Reading the interface of a minibinder against a GIY-YIG protein

The starting design is a 94-residue minibinder set against a GIY-YIG catalytic domain-containing protein from Herpetosiphon. All structures and outcomes here are computed, and none has been measured.

Target sequence: MEDQLIPLLRPMTIVPVANLIDQRNAVPAESGIYGWWFKTLPPQVPSAGCLQVDDWTLLHIGISPSGHNPKTTRHLRHRLNDHLSGGANRSTLRMSLGCLLSEQLNLCLAPHGASKYLTFGAGEQRLSHWLTQHTGISWMLHSQPWELKPIILKQYSLPLNINNNDHPFVATLKRLREQAKLQARLE

Starting design: GYLRFLEENQDKPARIAEFFGESLRKFGERRVRSPEAKVALYRAIGQMEDLFSNKLIGNHSFEGLDFAQQQAELARRFLESQGFDADAFFAELR

Modelled complex:
């Protein structure tokens, strides 16, 4: 099991997000698990116990598909595109990072469009640029990634995973997200 | 209706979260009158979105229910825990 996880948790190569902007096909259109690595910690995020490779720190993992569905067409490439080019309304990672980086990047969460989805509006571009400058990814293919993710969350320090994770930062992160969303809706 | 939407999007939790969050916003904005009730509504919307984007249903068994029914039951229990009229909520979803 641990040797199976090497491409994800002890990768020989972490792919900088800057390298994926024009080459999304580098990420396979397959089921699996990804890791999101950071050269710069977002404000407030602790790194104690987190996996490190060179100057990269692993703060977040995710899966695609998210559960067993024999009709699913979702895969890693779709999931990574949600995080790289979507708005905060489509990406838990972008919402969390934008809340953490809001002062540094001058981001303002607000409702947009007819359905009043919360995004950072024009600030989404600044968040995407931050991702290209400060983050990279690793991945591994797996046919049933939903079975593996809970095991990894139990064994590793992953402060940016808010779901099914007992990391002590989860409460702070949830509170920051709730406060930003509340402020945005009251405006 | 909404059960088919839930079934068709079972591998897209962010879309399910948006659906329930938007639905609760529309439902609640028609009904809240005070600043305190508005704060409570918007806090509940955020919590509902996190509930469905967090896939907590995988950890709570709803014996005998298919996926769409499980999502609807989870939404009902959340709404009731926050003091909303769940029957009225679902009647508006069609």
């Amino acid at each position: 099991m641990e040797d199976q996880l090497i491409p994800l948790l002890r990768p020989m190569t972490i792919v900088p997000v800057a390298n994926l902007i024009d080459q999304r096909n580098a990420v396979p259109a397959e089921s699996g698990i990804y890791g999101w690595w950071f050269k710069t910690l977002p404000p407030q995020v602790p790194s104690a116990g987190c996996l490190q490779v060179d100057d990269w720190t692993l703060l977040h993992i995710g899966i695609s598909p998210s559960g067993h569905n024999p009709k699913t067409t979702r895969h890693l490439r779709h999931r990574l595109n949600d995080h790289l080019s979507g708005g905060a309304n489509r990406s838990t990672l972008r919402m969390s990072l934008g809340c953490l980086l809001s002062e540094q990047l001058n981001l303002c969460l607000a409702p947009h469009g007819a359905s009043k989805y919360l995004t950072f509006g024009a600030g989404e571009q600044r968040l995407s640029h931050w991702l290209t400058q400060h983050t990279g990814i690793s991945w591994m293919l797996h046919s049933q990634p939903w079975e593996l993710k809970p095991i990894i969350l139990k064994q590793y320090s992953l402060p940016l995973n808010i779901n099914n994770n007992d990391h002590p930062f989860v409460a702070t992160l949830k509170r920051l997200r709730e406060q930003a969303k509340l402020q945005a809706r009251l405006e | 209706g909404y059960l088919r939407f839930l079934e068709e999007n079972q591998d897209k939790p962010a879309r399910i979260a948006e659906f329930f969050g938007e639905s609760l916003r529309k439902f609640g904005e028609r009904r809240v009158r005070s600043p305190e009730a508005k704060v409570a509504l918007y806090r509940a919307i955020g919590q509902m979105e996190d509930l469905f984007s967090n896939k907590l249903i995988g950890n709570h068994s709803f014996e005998g229910l298919d996926f769409a029914q499980q999502q609807a039951e989870l939404a009902r229990r959340f709404l009731e825990s926050q003091g909303f009229d769940a029957d009225a909520f679902f009647a508006e979803l069609r």

The binder's third helix lies along a target helix, with its E49 and D50 pairing with the target's R177, K181 and R185. Its second helix meets target R90 and S115 to Y117, while its loops reach target T72, R74 and N163. Each trial mutates the binder's parent sequence, the best design so far. Residues named as contact partners belong to the target.

1. What follows from N to E at position 54, a loop residue resting against N163? Prediction: The modelled interface improves greatly, and this becomes the parent sequence. E54 contacts T92, and binder Q47 gains a hydrogen bond to E178. An acid may suit the nearby positive charges of target R79 and K149.

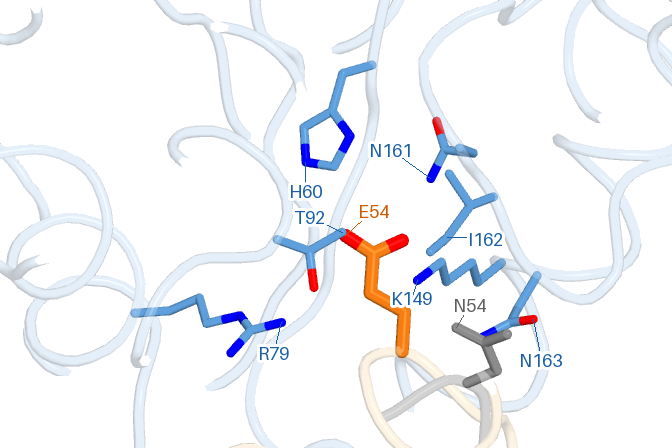
N to E at position 54, with the old side chain gray, the new one orange, and target residues including R79, T92 and N163 blue. These views use one predicted model apiece and draw its polar contacts as dashes; the discussion ignores those that don't recur across predictions.

2. Binder L56, in the same loop, lies against P150 and N164. How does L to N at position 56 fare? Prediction: It ranks far lower, and the parent sequence stays. No reliable placement emerges, suggesting that this version of the loop depends on leucine's nonpolar contact.

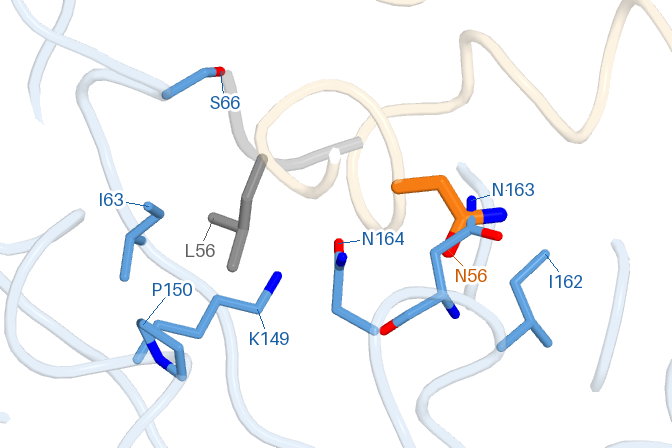
L to N at position 56, overlaid on the parent's pose near target P150 and N164.

3. What about G to Q at position 46, in the third helix and grazing K181 and R185, with L to Y at position 56, beside P150 and N164? Prediction: The pair is predicted to be severely damaging and is dropped. The binder finds no dependable pose. Either larger side chain could crowd the interface.

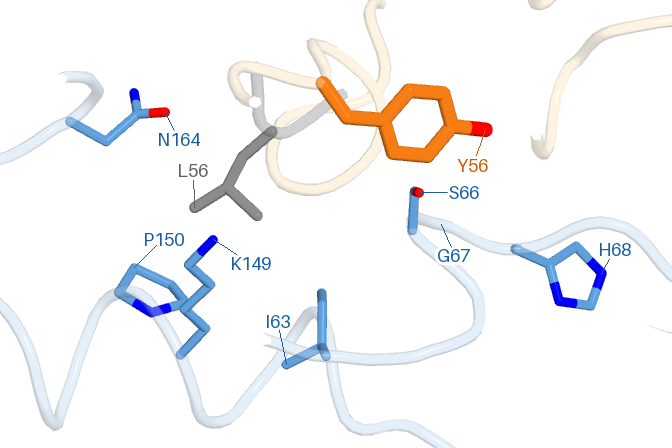
L to Y at position 56, overlaid on the parent's pose near target K149, P150 and N164.

4. Binder E18, in the second helix, hydrogen-bonds to N89 and touches Y117, while loop residue K55 only brushes N163 and N164. What do E to Q at position 18 and K to D at position 55 do? Prediction: The modelled interface improves, and both mutations carry forward. Q18 hydrogen-bonds to S115. D55 bonds to the I63 backbone and forms salt bridges with R79 and K149. Reversing the charge beside these basic residues plausibly helps, although neither mutation is tested alone.

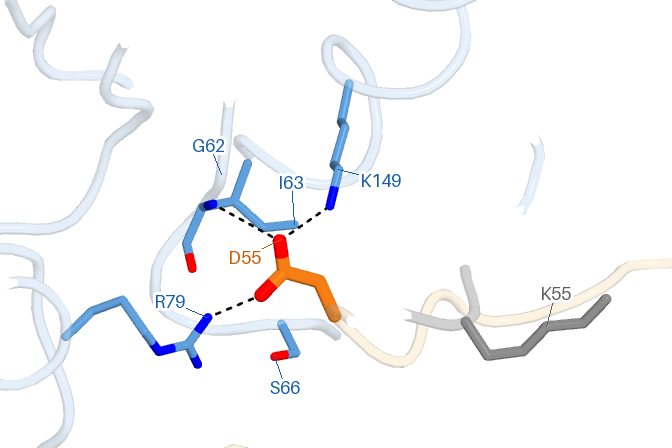
K to D at position 55 near target I63, R79 and K149, with the old binder overlaid on the new pose.

5. Binder G46 makes only glancing contact with K181 and R185. How does G to N at position 46 compare? Prediction: It ranks far lower and is discarded. N46 hydrogen-bonds to E178 and R185, but binder I45 loses R185 and binder Q47 loses E178. Glycine probably lets the helices sit close, so an added side chain disrupts its neighbours.

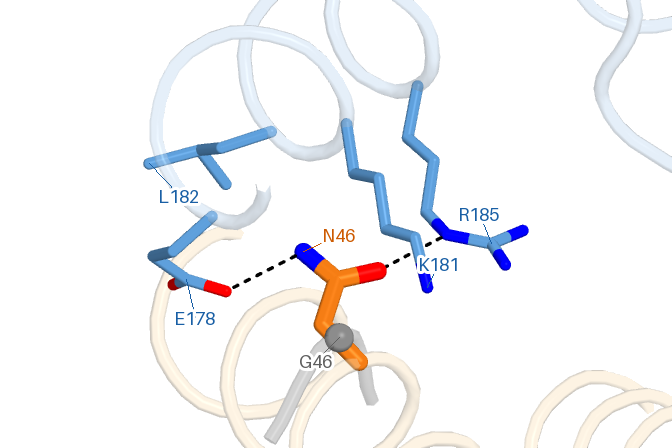
G to N at position 46, with target E178, K181 and R185.

6. What comes of E to Y at position 22, a second-helix residue touching S115, plus I to S at position 57, a loop residue against K149 and P150? Prediction: Both are predicted to be tolerated, leaving the ranking about level and the parent sequence in place. Y22 still touches S115, while S57 meets W146 and P150 and bonds through its backbone to N164. These contacts may offset binder D55's lost salt bridge with R79.

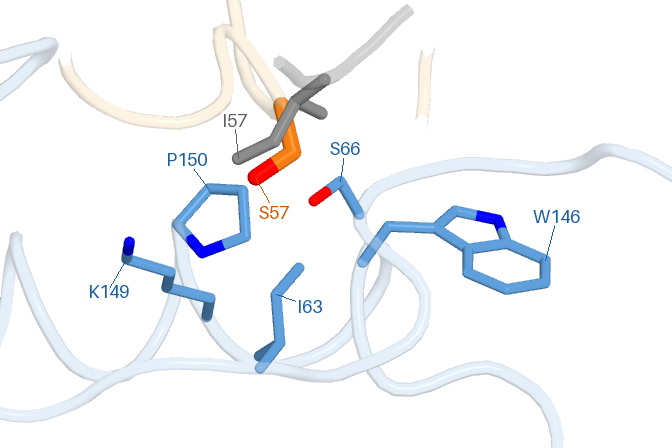
I to S at position 57, with target W146, K149 and P150.

7. Binder loop residue D11 bonds to S66, T72 and R79. In the third helix, Y42 lies against R185 and L186, and R43 pairs with E178. What happens with D to E at position 11, Y to I at position 42 and R to H at position 43? Prediction: The modelled interface deteriorates, so none is kept. E11 retains S66 and R79 but loses T72, I42 adds L182, and H43 trades E178 for L182. The missing hydrogen bond and salt bridge are possible causes.

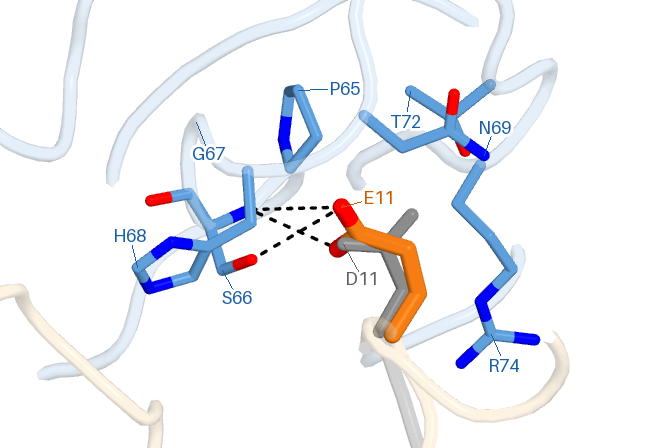
D to E at position 11, with target S66, T72 and R74.

8. Binder Q18 bonds to S115, G46 skims K181 and R185, and E54 bonds to the backbone of I162 and N163. How do Q to I at position 18, G to W at position 46 and E to L at position 54 fare? Prediction: The variant ranks far lower and is set aside. It cannot be placed reliably. Tryptophan's bulk or the loss of polar groups could be responsible.

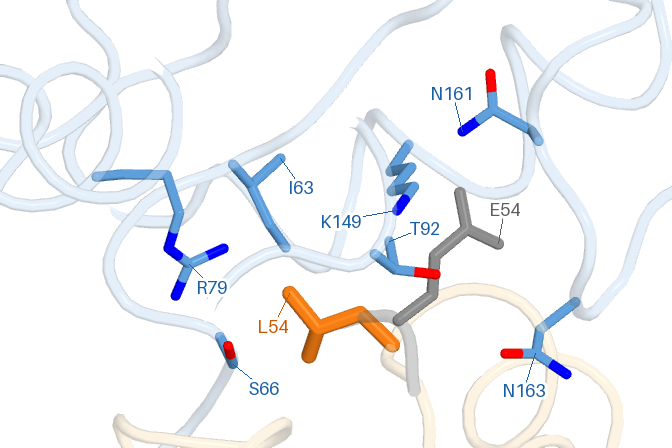
E to L at position 54, overlaid on the parent's pose near target R79, T92 and N163.

9. Binder E22 touches S115, third-helix L51 grazes N163, and E54 nestles against T92 and N161 to N163. What results from E to Y at position 22, L to N at position 51 and E to M at position 54? Prediction: The modelled interface deteriorates sharply, and the parent sequence stands. The binder shifts, with Y22 still on S115, N51 lacking a steady partner and M54 on S66. Since Y22 is tolerated in trial 6, suspicion falls on the other two mutations.

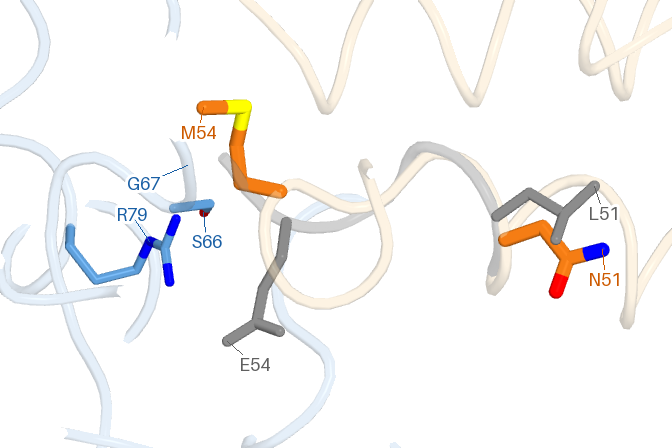
E to M at position 54 and L to N at position 51 near target S66 and R79, with the old binder overlaid on the new pose.

10. Binder R25, in the second helix, touches K116, D55 pairs with R79 and K149, and I57 contacts K149 and P150. What about R to W at position 25, D to E at position 55 and I to M at position 57? Prediction: The combination ranks lower and is not retained. Those contacts survive, W25 adds R185 and E55 adds S66, while binder E54 loses a backbone bond to N163. The contacts offer no clear explanation.

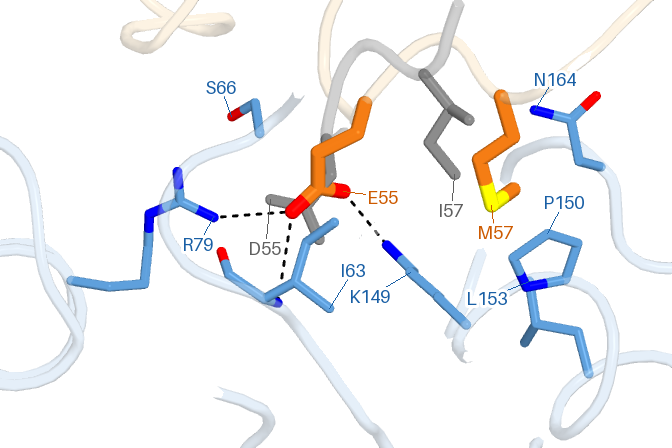
D to E at position 55 and I to M at position 57, with target R79, K149 and P150.

11. Binder D50, in the third helix, forms salt bridges with R177 and K181. What does D to T at position 50 do? Prediction: The ranking hardly moves, and the parent sequence keeps D50. T50 hydrogen-bonds to R177, and binder L51 and S53 gain bonds to N163 and T92 respectively, perhaps compensating for the lost charge pairs.

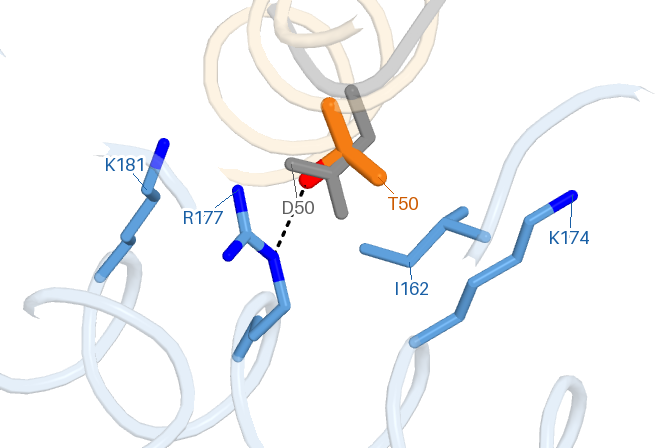
D to T at position 50, with target I162, R177 and K181.

12. Binder D11 bonds to S66, T72 and R79, Q18 bonds to S115, and R43 pairs with E178. How do D to L at position 11, Q to K at position 18 and R to K at position 43 compare? Prediction: Together they are predicted to be very damaging and are dropped. L11 rests on T72 and R74 without hydrogen bonds, K18 reaches Y117 and the S115 backbone, and K43 leaves E178 for L182. Lost polar contacts and a more positive binder facing a basic surface may both contribute.

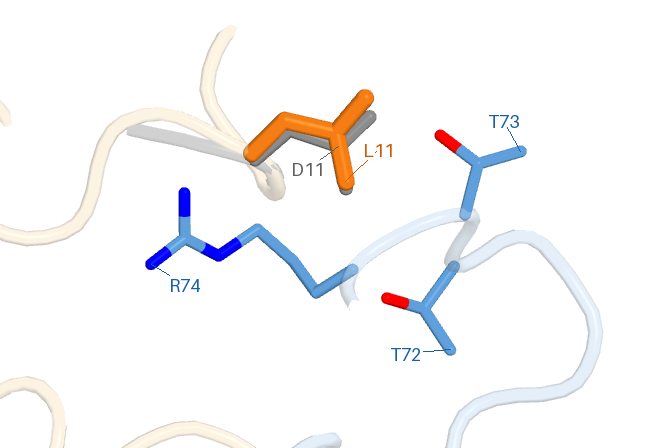
D to L at position 11 near target T72, T73 and R74, with the old binder overlaid on the new pose.

13. Binder E54 bonds to the backbone of I162 and N163, and D55 bridges R79 and K149. What follows from E to F at position 54 and D to E at position 55? Prediction: The modelled interface deteriorates, and neither carries forward. In a shifted pose, F54 lies against T92, I162, N163 and R177, while E55 makes no salt bridge. The loop seems sensitive to side-chain shape as well as charge.

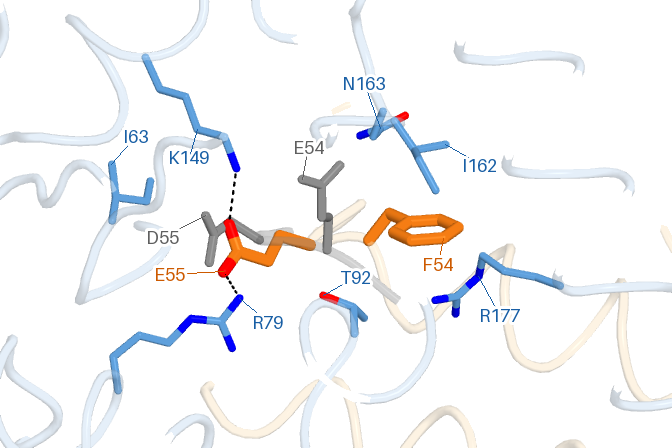
E to F at position 54 and D to E at position 55, with target T92, K149, N163 and R177.

14. In the binder's third helix, I45 touches R185 and Q47 hydrogen-bonds to E178. What happens with I to V at position 45 and Q to N at position 47? Prediction: The variant ranks about level with the parent sequence, which stays. Both shorter side chains keep their partners, probably because their chemistry is preserved.

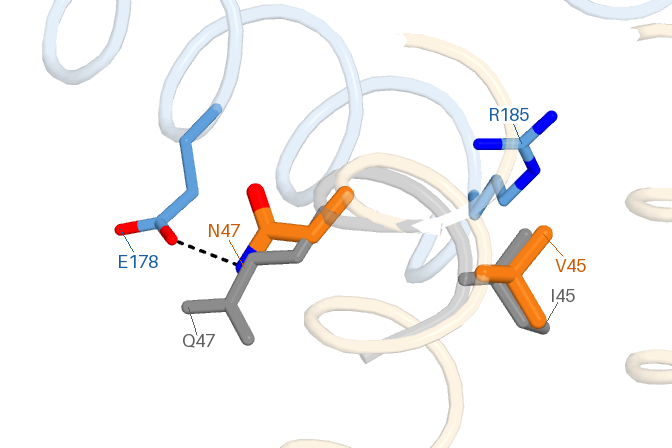
I to V at position 45 and Q to N at position 47, with target E178 and R185.

15. Binder loop residues K12 and L56 now only brush R74 and S66 respectively, and Q18 bonds to S115. What comes of K to D at position 12, Q to E at position 18 and L to N at position 56? Prediction: The set is predicted to be advantageous and becomes the parent sequence. The pose shifts, and D12 forms a salt bridge with R90, the restored E18 contacts S115 and Y117, and N56 meets N163. Binder E7 also pairs with K71. Added negative charge plausibly suits this basic surface. Unlike in trial 2, L56 has little contact to lose, which may explain why asparagine is accommodated.

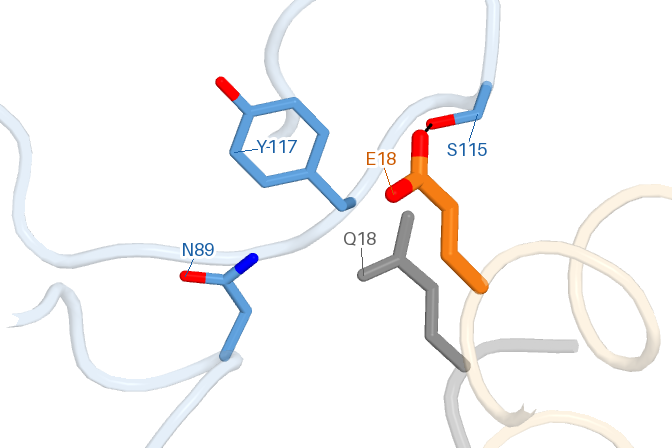
Q to E at position 18, with target N89, S115 and Y117.

16. Binder R43 pairs with E178, while D55 now pairs with K149 and bonds to N163. How do R to M at position 43 and D to S at position 55 fare? Prediction: They rank lower and are discarded. The binder moves, leaving M43 on L182 and S55 bonded to the S66 backbone. Losing either salt bridge, or both, is the likely cost.

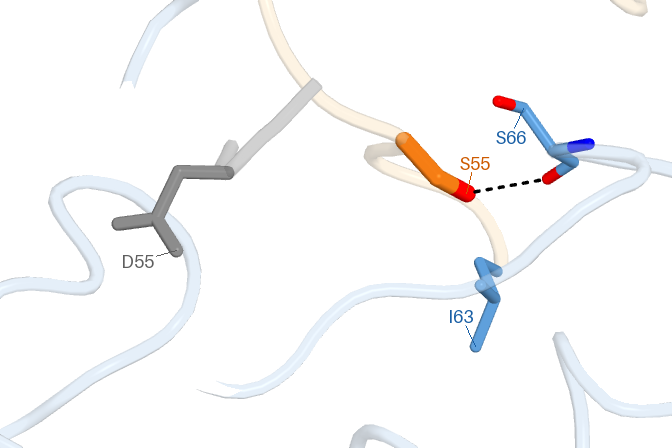
D to S at position 55 near target I63 and S66, with the old binder overlaid on the new pose.

17. Binder D11 bonds to T72 and T73, second-helix A14 touches R90, and E54 bonds to S66 and T92. What about D to E at position 11, A to G at position 14 and E to M at position 54? Prediction: The modelled interface deteriorates greatly, and the parent sequence stays. E11 keeps both threonines, G14 scarcely reaches R90, and M54 contacts only R79. Lost hydrogen bonds at position 54 and a helix loosened by glycine are plausible causes.

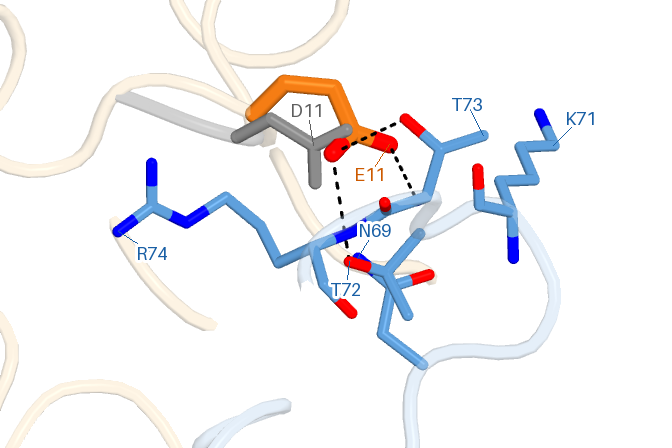
D to E at position 11, with target T72, T73 and R74.

The best design overall comes from trial 15. It ranks far higher than the start, and its interface is predicted with confidence. It differs from the start by D12, E54, D55 and N56.

Final design: GYLRFLEENQDDPARIAEFFGESLRKFGERRVRSPEAKVALYRAIGQMEDLFSEDNIGNHSFEGLDFAQQQAELARRFLESQGFDADAFFAELR

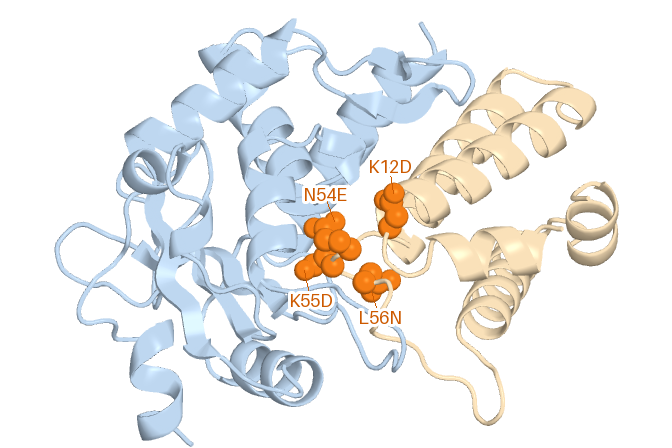
The final complex, with the target pale blue, the binder pale orange and side chains that differ from the start as orange spheres.

The predictions favor acidic binder loops facing the target's basic and polar residues: D11 at T72 to R74, D12 at R90, E54 at T92 and R79, and D55 at K149. E54 has the clearest support, since the others change only in combinations. The binder's second helix contributes a small A14 against R90 and a polar residue at position 18 against S115. In its third helix, the models favor glycine at position 46 and appear to prefer arginine at 43 opposite E178, with Y42, E49 and D50 meeting the same target helix.

Binder positions 22, 45, 47, 50 and 57 are predicted to tolerate some change, while the preference at 56 seems to depend on its surroundings. The predictions argue against adding a side chain at 46 and, less directly, against hydrophobic residues at 11 or 54 and replacing aspartate at 55.